The starting design was a nanobody (VHH) modelled against a 3-hydroxyacyl-CoA dehydrogenase family protein from Halostagnicola sp. A-GB9-2, possibly a single domain of it. All structures and binding effects described here were computed, and none was measured experimentally.

Target sequence: MQITVLGAGSMGHGIAQVSAMAGHDVVLRDINSEFVEDGLEGIRDNLQGGVDRDKVTETEMADTLARIEGTTDLEAAVEDADLVVEAVPEDMDLKQEVFADVEAAAGEETVIASNTSSL

Starting nanobody: QVQLQESGGGLVMTGGSLRLSCAVSGRTSGIHSVAWFRQAPGKEREFVSGMERILRVTYSADSVKDRFTISRDKTKNTVYLQMNSLKPEDTAVYYCAAAELMGARSFKKLEKYGYWGQGTQVTVSS

This is the structural model for those sequences.
């Protein structure tokens, strides 16, 4: 399954890491390429920490990293996704805008998950 | 614009070694992946070895992973392919390619690379 995570902050790259460790193909997307880079480096550092403590094998780390890609292009990130997980900051206007853009670009069978608050 | 220039090709005997160089110049700030591809006569261009700087991974095709090593000299902005224990089957034009790919998932996909060198010939004789 292909899982797209929108938002490369601490929640987003954590979701991306867990999804890739579970064997899924993962796209991590944010509008800012530096946030995507930081998120990807965070995943690598976490996996390396796991290897150093014998919680993750080197083979598991390599296989996990091989499933991960980053991008800033929303349409490319979601057009083939089976699941889209929204992990952008808690700003309801931002979340609504992201949700609308995803619905416009994603396939009809794509599942879209959002964590909304009662703001 | 990004420009790539390969060098180091030539004629070598079976069992010999060559080191290919790919000098990367121009607007390189968005370049995260550099890879080597090769194309033998009558065959499709195929992935040989590549490196991605964000996840800090390298990867080589199974047919060459024990013999070829990819590396980088940051000070010269140059990527190398060290080719050891060369076989006649390694005879091909070798191309350097660069991409704005972040991560390794699409690393081997030829269509993801937007910048290509002109190629350098490697010929391995018996």
């Amino acid at each position: 399954m292909q899982i797209t995570v929108l938002g490369a902050g601490s929640m987003g790259h954590g979701i991306a890491q867990v999804s890739a460790m579970a064997g899924h193909d993962v796209v991590l997307r944010d509008i800012n390429s530096e946030f995507v880079e930081d998120g990807l480096e965070g995943i690598r550092d976490n996996l390396q920490g796991g290897v150093d403590r014998d919680k993750v094998t080197e083979t598991e780390m390599a296989d996990t990293l091989a499933r991960i890609e980053g991008t800033t292009d929303l349409e490319a990130a979601v057009e083939d996704a089976d699941l889209v997980v929204e992990a952008v900051p808690e700003d309801m206007d931002l979340k609504q805008e992201v949700f609308a853009d995803v619905e416009a670009a994603a396939g009809e069978e794509t599942v879209i998950a959002s964590n909304t608050s009662s703001l | 614009q990004v420009q790539l220039q390969e060098s180091g090709g030539g004629l070598v005997m079976t069992g010999g070694s060559l080191r290919l160089s790919c000098a990367v110049s121009g607007r390189t700030s968005g370049i995260h992946s550099v890879a080597w591809f090769r194309q033998a006569p009558g065959k499709e261009r195929e992935f040989v070895s590549g490196m991605e700087r964000i996840l800090r991974v390298t990867y080589s095709a199974d047919s060459v992973k024990d013999r070829f090593t990819i590396s980088r000299d940051k000070t010269k902005n140059t990527v190398y392919l060290q080719m050891n224990s060369l076989k006649p089957e390694d005879t091909a034009v070798y191309y350097c390619a660069a991409a704005e790919l972040m991560g390794a998932r699409s690393f081997k996909k030829l269509e993801k690379y937007g910048y290509w060198g002109q190629g350098t010939q490697v010929t391995v004789s018996s």

Residues are numbered sequentially along each chain, not by an antibody scheme, and all mutations were in the binder.

In the binder's CDR2, Ile54, Leu55 and Val57 covered a helical surface around target Leu40 and Leu65, while Arg53 and Arg56 formed salt bridges with target Glu37 and Asp45, respectively. CDR3 ran along a target strand, where the backbones of binder Met102 and Ala104 hydrogen-bonded to target Gly70 and Ile68. Binder Arg105 paired with target Asp25 and Glu69. Each variant was compared with the template, the best design up to that point.

## Variant 1: G103H

Gly103 in CDR3 lightly touched target Ile68 and Glu69. Histidine here was predicted to be severely damaging. No reliable binding pose emerged, possibly because a bulky ring could not fit so close to the strand.

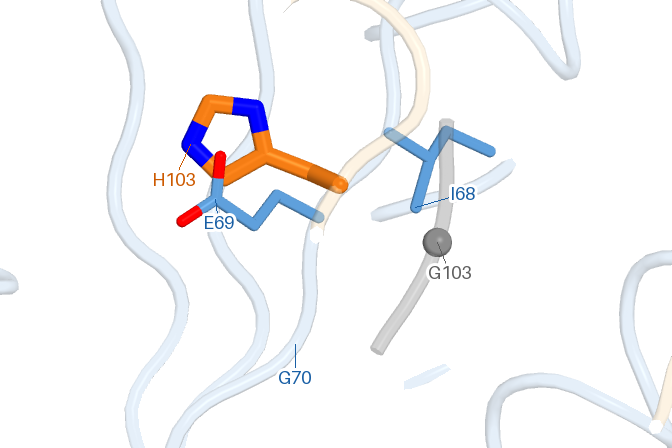
G103H is overlaid on the template's pose near target Ile68, Glu69 and Gly70, with the old residue gray, the new one orange and the target blue. Only one of the repeated predictions is pictured each time, with dashes for its possible hydrogen bonds; only those that persist from model to model count as bonds in the text.

## Variant 2: L55Y

Binder Leu55 lay against target Leu40 and Leu65, its backbone hydrogen-bonded to target Arg44. The change to tyrosine was predicted to be damaging. The ring added packing with target Arg44 and a hydrogen bond to the target Ile68 backbone, but binder Val57 lost target Leu65. The new bond may not have repaid the cost of burying a hydroxyl.

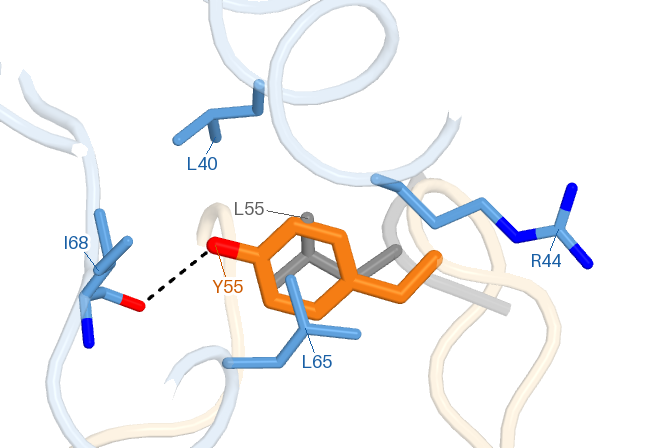
L55Y is shown with target Leu40, Arg44, Leu65 and Ile68.

## Variant 3: R56H+V57T

Binder Arg56 bridged to target Asp45 while resting on the like-charged Arg44, and binder Val57 contacted target Leu65. Together the mutations were predicted to be damaging. Both new residues retained the packing, but the salt bridge disappeared. That loss was a plausible cause, although the more polar threonine may have contributed.

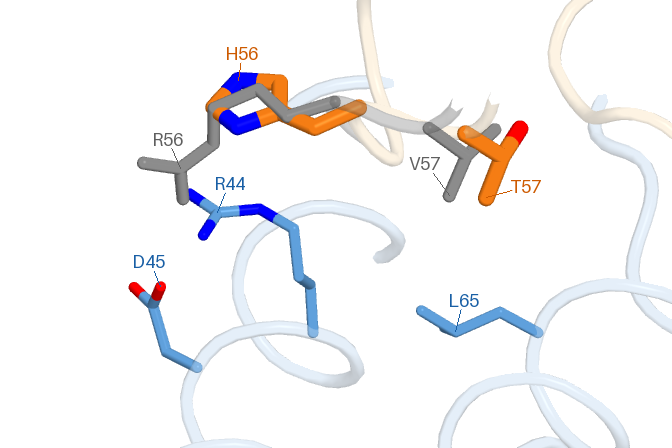
R56H+V57T is shown with target Arg44, Asp45 and Leu65.

## Variant 4: L55P+R56E

This pair altered binder Leu55, seated on target Leu40 and Leu65, and binder Arg56, the partner of target Asp45. The predicted effect was severely damaging, and the nanobody could not be placed with confidence. Proline restricts the backbone and lacks an amide hydrogen, so it may have disrupted the bond to target Arg44.

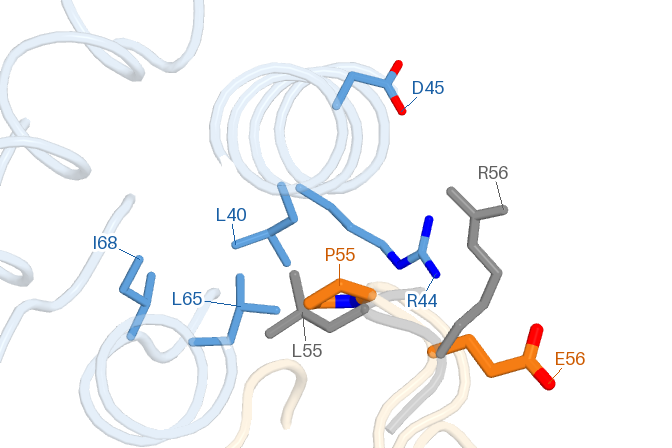
L55P+R56E appears beside target Leu40, Arg44, Asp45 and Leu65.

## Variant 5: V34M+M102L

Val34 in CDR1 had no persistent target contact, whereas binder Met102 lay across target Val36, Gly70 and Thr71. The variant was predicted to be damaging. Leu102 kept the backbone bond but exchanged target Thr71 for Leu40. Its branched shape may have fitted less well, or Met34 may have disturbed the nanobody's own packing.

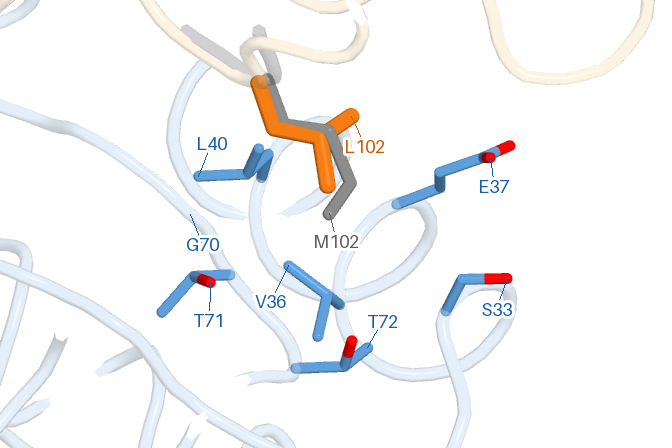
M102L is shown with target Val36, Leu40, Gly70 and Thr71.

## Variant 6: L55F

Phenylalanine replaced binder Leu55 on target Leu40 and Leu65. This was predicted to be advantageous, and the variant became the template. Phe55 preserved the leucine's contacts and added packing against target Arg44 and Ile68, although binder Val57 lost target Leu65. The ring probably filled this hydrophobic patch more fully, without tyrosine's polar hydroxyl.

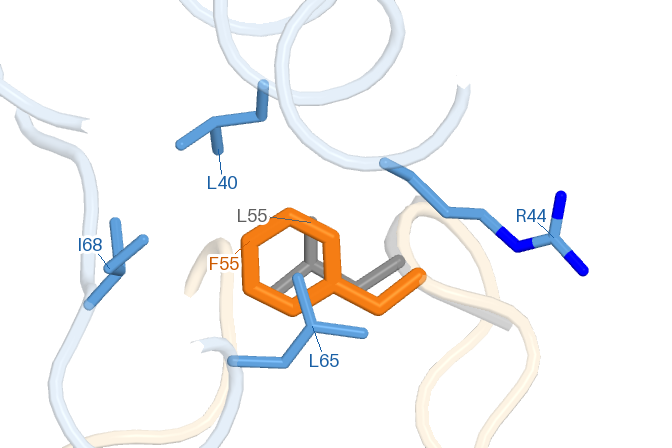
L55F is shown with target Leu40, Arg44, Leu65 and Ile68.

## Variant 7: K112F

Lys112 in CDR3 made no lasting contact with the target. Its replacement by phenylalanine was predicted to be severely damaging. Phe112 also stayed off the interface, but binder Met102 shifted from target Thr71 toward Ser33, Glu37 and Leu40. This suggested an indirect effect on loop shape.

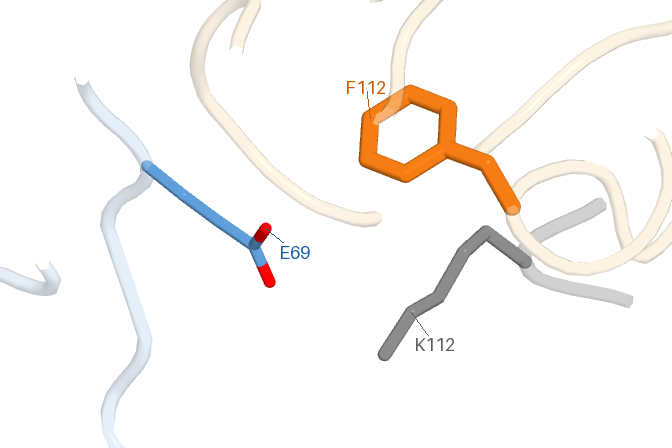
K112F is shown with target Glu69.

## Variant 8: L101I+M102K

Binder Leu101 grazed target Glu69, and binder Met102 covered target Val36, Gly70 and Thr71. Mutating both was predicted to be severely damaging. Ile101 packed against target Glu69, while Lys102 reached target Glu37 but left Val36 and Thr71. Binder Arg105 also lost its bridge to target Glu69. A charge probably suited methionine's partly nonpolar site poorly, though neither mutation was tested alone.

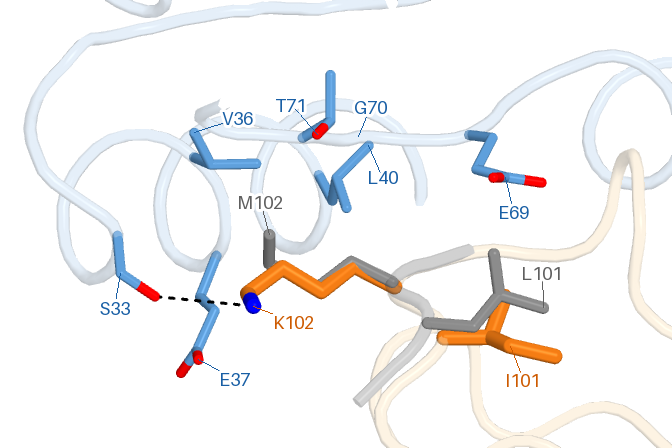
L101I+M102K appears beside target Val36, Glu37, Glu69, Gly70 and Thr71.

## Variant 9: F55M

Binder Phe55 contacted target Leu40, Arg44, Leu65 and Ile68. Methionine in its place was predicted to be damaging. It reached the same residues, so those contacts did not explain the result. A flexible chain may have filled the space less snugly than a ring.

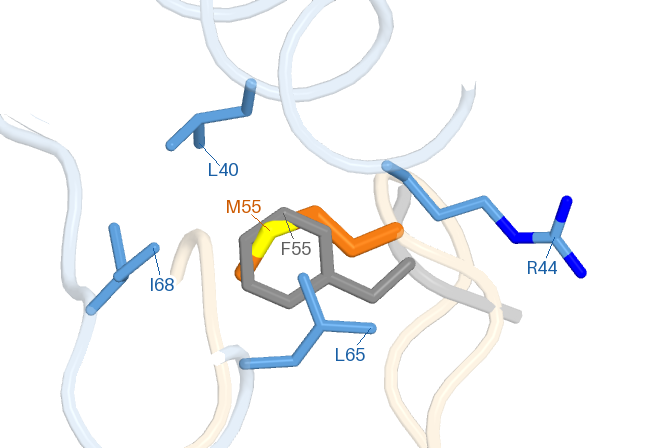
F55M is shown with target Leu40, Arg44, Leu65 and Ile68.

## Variant 10: Y59F+R105Y

Binder Tyr59 brushed target Ala66, while binder Arg105 bridged target Asp25 and Glu69 and hydrogen-bonded to target Gln2. The combination was predicted to be damaging. Phe59 had no stable contact, and Tyr105 hydrogen-bonded to target Asp25 but could not form salt bridges. The acidic patch probably favored a positive charge.

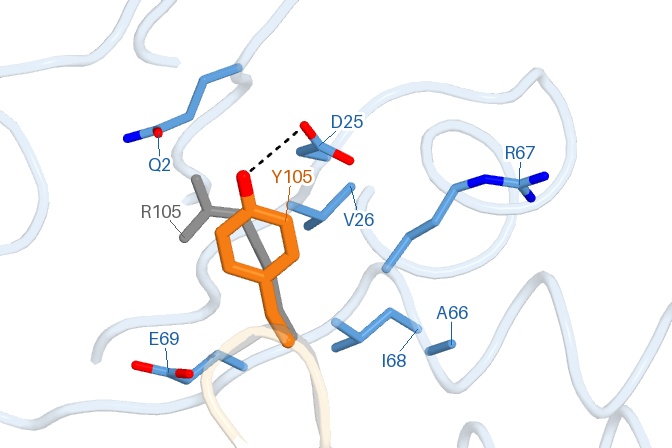
R105Y is shown with target Gln2, Asp25, Arg67, Ile68 and Glu69.

## Variant 11: R56S

In this template, binder Arg56 only skimmed target Arg44. Shortening it to serine was predicted to be damaging. Ser56 made similarly faint contact, and binder Ile54 gained a backbone hydrogen bond to target Arg44, leaving the decline unexplained.

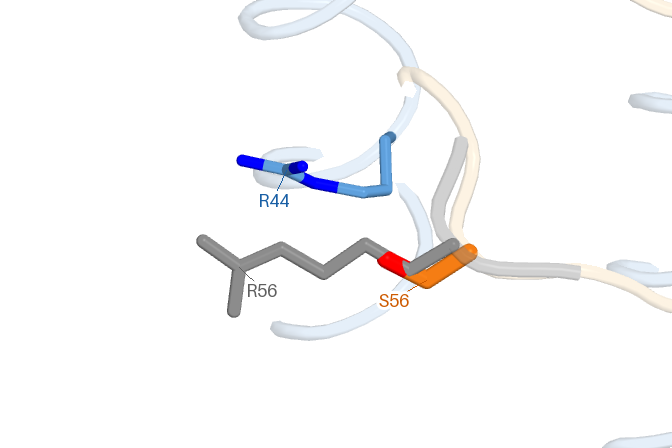
R56S appears beside target Arg44.

## Variant 12: G103A+S106L

Binder Gly103 lightly touched target Leu40, Ile68 and Glu69, and binder Ser106 hydrogen-bonded to that glutamate. Enlarging both was predicted to be severely damaging. Ala103 pressed against target Glu69, Leu106 scarcely reached it, and binder Met102 and Ala104 lost their backbone bonds to the strand. The added bulk probably pushed CDR3 out of alignment.

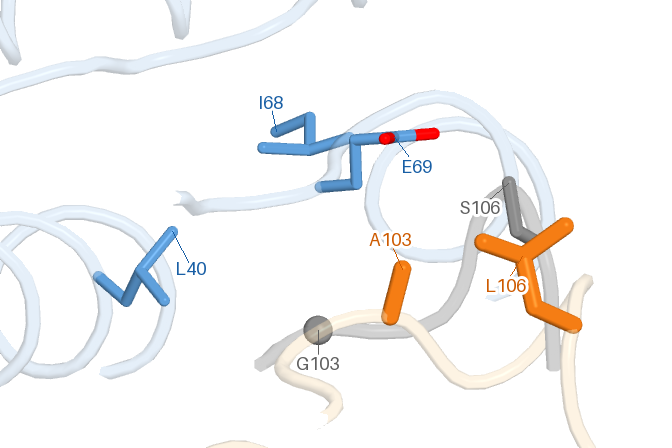
G103A+S106L is shown with target Leu40, Ile68 and Glu69.

## Variant 13: A104V

Binder Ala104 shared a backbone hydrogen bond with target Ile68. Valine was predicted to be damaging. It contacted target Ala66 instead, and neither it nor binder Arg105 retained a backbone bond to target Ile68. The branched side chain seemed too large for close strand pairing.

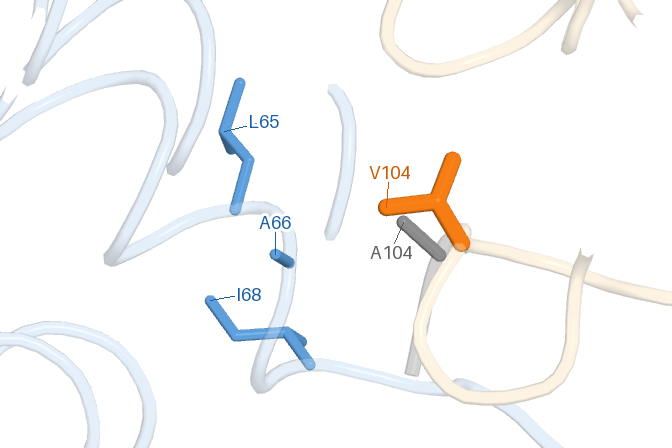
A104V is shown with target Leu65, Ala66 and Ile68.

## Variant 14: I54W+L101H

Binder Ile54 rested on target Glu37, Leu40 and Glu41, and binder Leu101 grazed target Glu69. This pair was predicted to be severely damaging and yielded no dependable pose. Tryptophan may have crowded the helix, but its effect could not be separated from the histidine's.

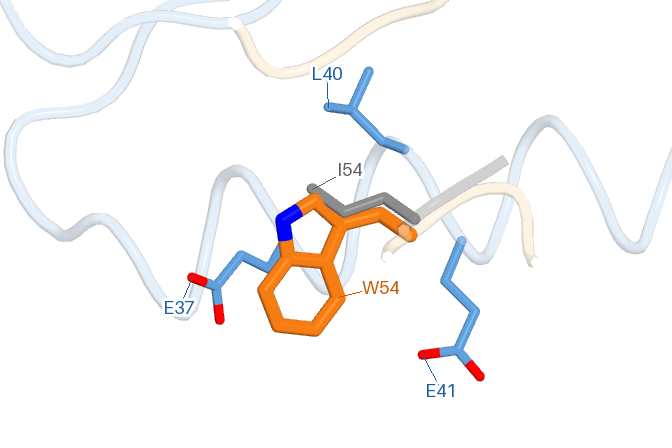
I54W appears beside target Glu37, Leu40 and Glu41.

## Variant 15: L101S+F107I

In CDR3, Leu101 had marginal contact with target Glu69, and Phe107 had no consistent target partner. The variant was predicted to be advantageous and became the template. Neither new residue steadily engaged the target, but binder Tyr59 now packed against target Ala62 and Ala66 and hydrogen-bonded to the Ala62 backbone. The gain may have come from a change in how the nanobody sat.

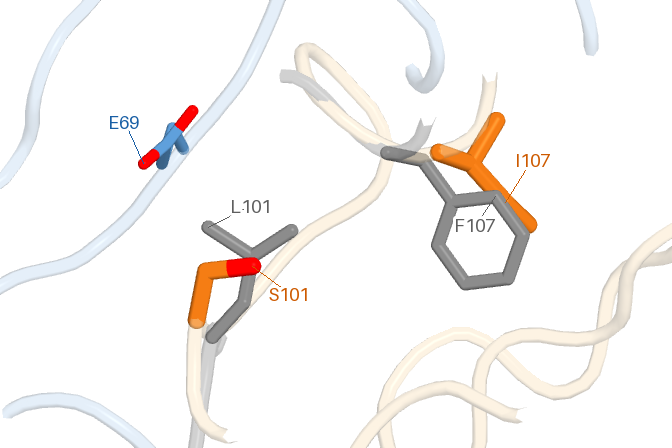
L101S+F107I is shown with target Glu69.

## Variant 16: H32K+I54H

His32 in CDR1 hydrogen-bonded to target Glu37, and binder Ile54 lay on target Glu37, Leu40 and Glu41. Replacing both was predicted to be severely damaging, with no trustworthy pose. As with variant 14, losing the isoleucine's fit against the helix was a possible cause.

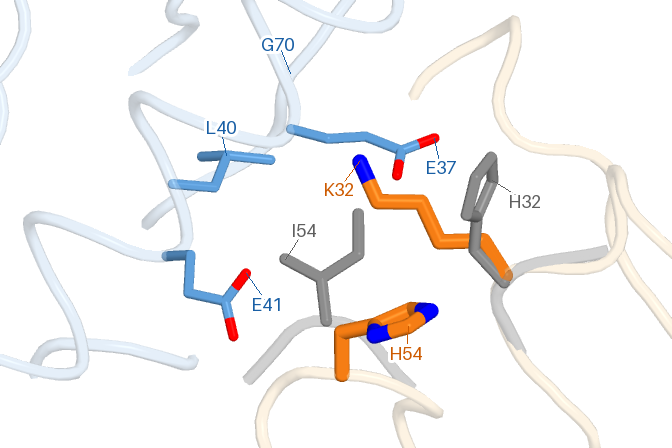
H32K+I54H is overlaid on the template's pose near target Glu37, Leu40, Glu41 and Gly70.

## Variant 17: S106G+K108R

Binder Ser106 hydrogen-bonded to target Glu69, whereas binder Lys108 had no regular target contact. The mutations were predicted to be advantageous, and both entered the template. Gly106 gave up that bond and only brushed target Ala66, while Arg108 remained unengaged. The contacts did not account for the gain, though glycine may have relaxed the loop.

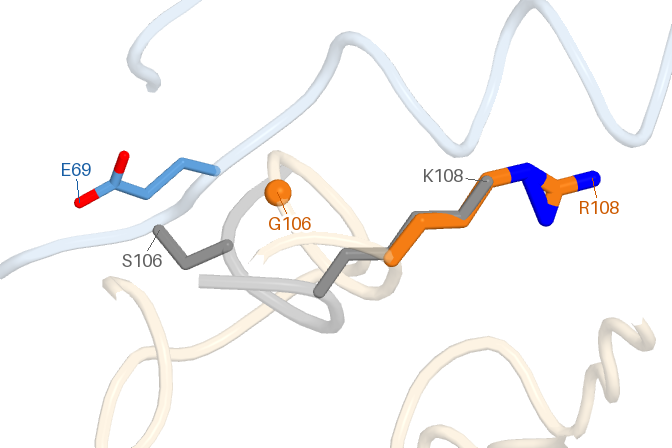
S106G+K108R is shown with target Glu69.

## Variant 18: R56E

Binder Arg56 here lay against target Arg44 and bridged to target Asp45. Reversing its charge was predicted to be tolerated, with essentially no change, and the template was kept. Glu56 formed a salt bridge with target Arg44, apparently trading one ionic partner for another. This pointed to proline as the likelier problem in variant 4, although the templates differed.

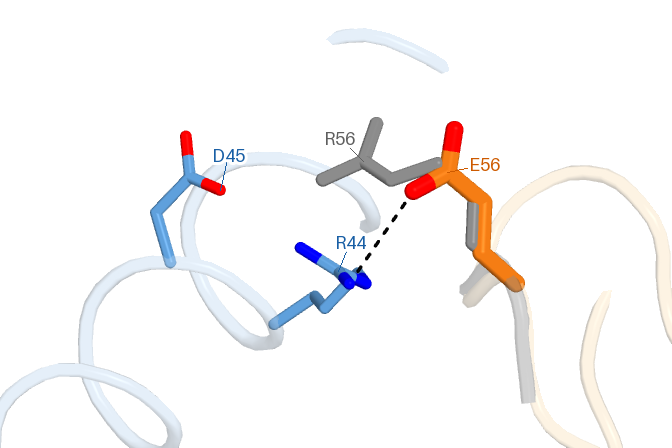
R56E appears beside target Arg44 and Asp45.

## The resulting design

The best design was variant 17, which carried L55F+L101S+S106G+F107I+K108R and was predicted to be far better than the starting nanobody.

Final sequence: QVQLQESGGGLVMTGGSLRLSCAVSGRTSGIHSVAWFRQAPGKEREFVSGMERIFRVTYSADSVKDRFTISRDKTKNTVYLQMNSLKPEDTAVYYCAAAESMGARGIRKLEKYGYWGQGTQVTVSS

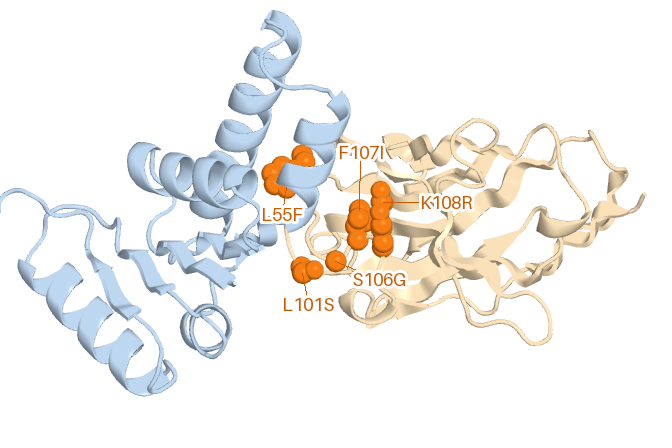
The final complex is shown with the target pale blue, the binder pale orange and the side chains that differ from the start as orange spheres.

On the target's helical surface, the predictions favored phenylalanine at binder position 55 over leucine, tyrosine or methionine. It was supported by binder Ile54 on target Leu40, binder Arg53 paired with target Glu37, and binder Tyr59 against target Ala62 and Ala66. Position 56 did best with a charged side chain able to reach target Arg44 or Asp45.

Along the target strand, they favored close backbone pairing by CDR3, with an unbranched, nonpolar Met102, small residues at 103 and 104, and a positive Arg105 facing target Asp25 and Glu69. Smaller residues at binder positions 101, 106 and 107 accompanied the later gains, though only within paired mutations. The predictions argued against bulk at 103 or 104 and phenylalanine at 112 and, less certainly, against rings at 54, proline at 55, a charge at 102 or loss of the charge at 105.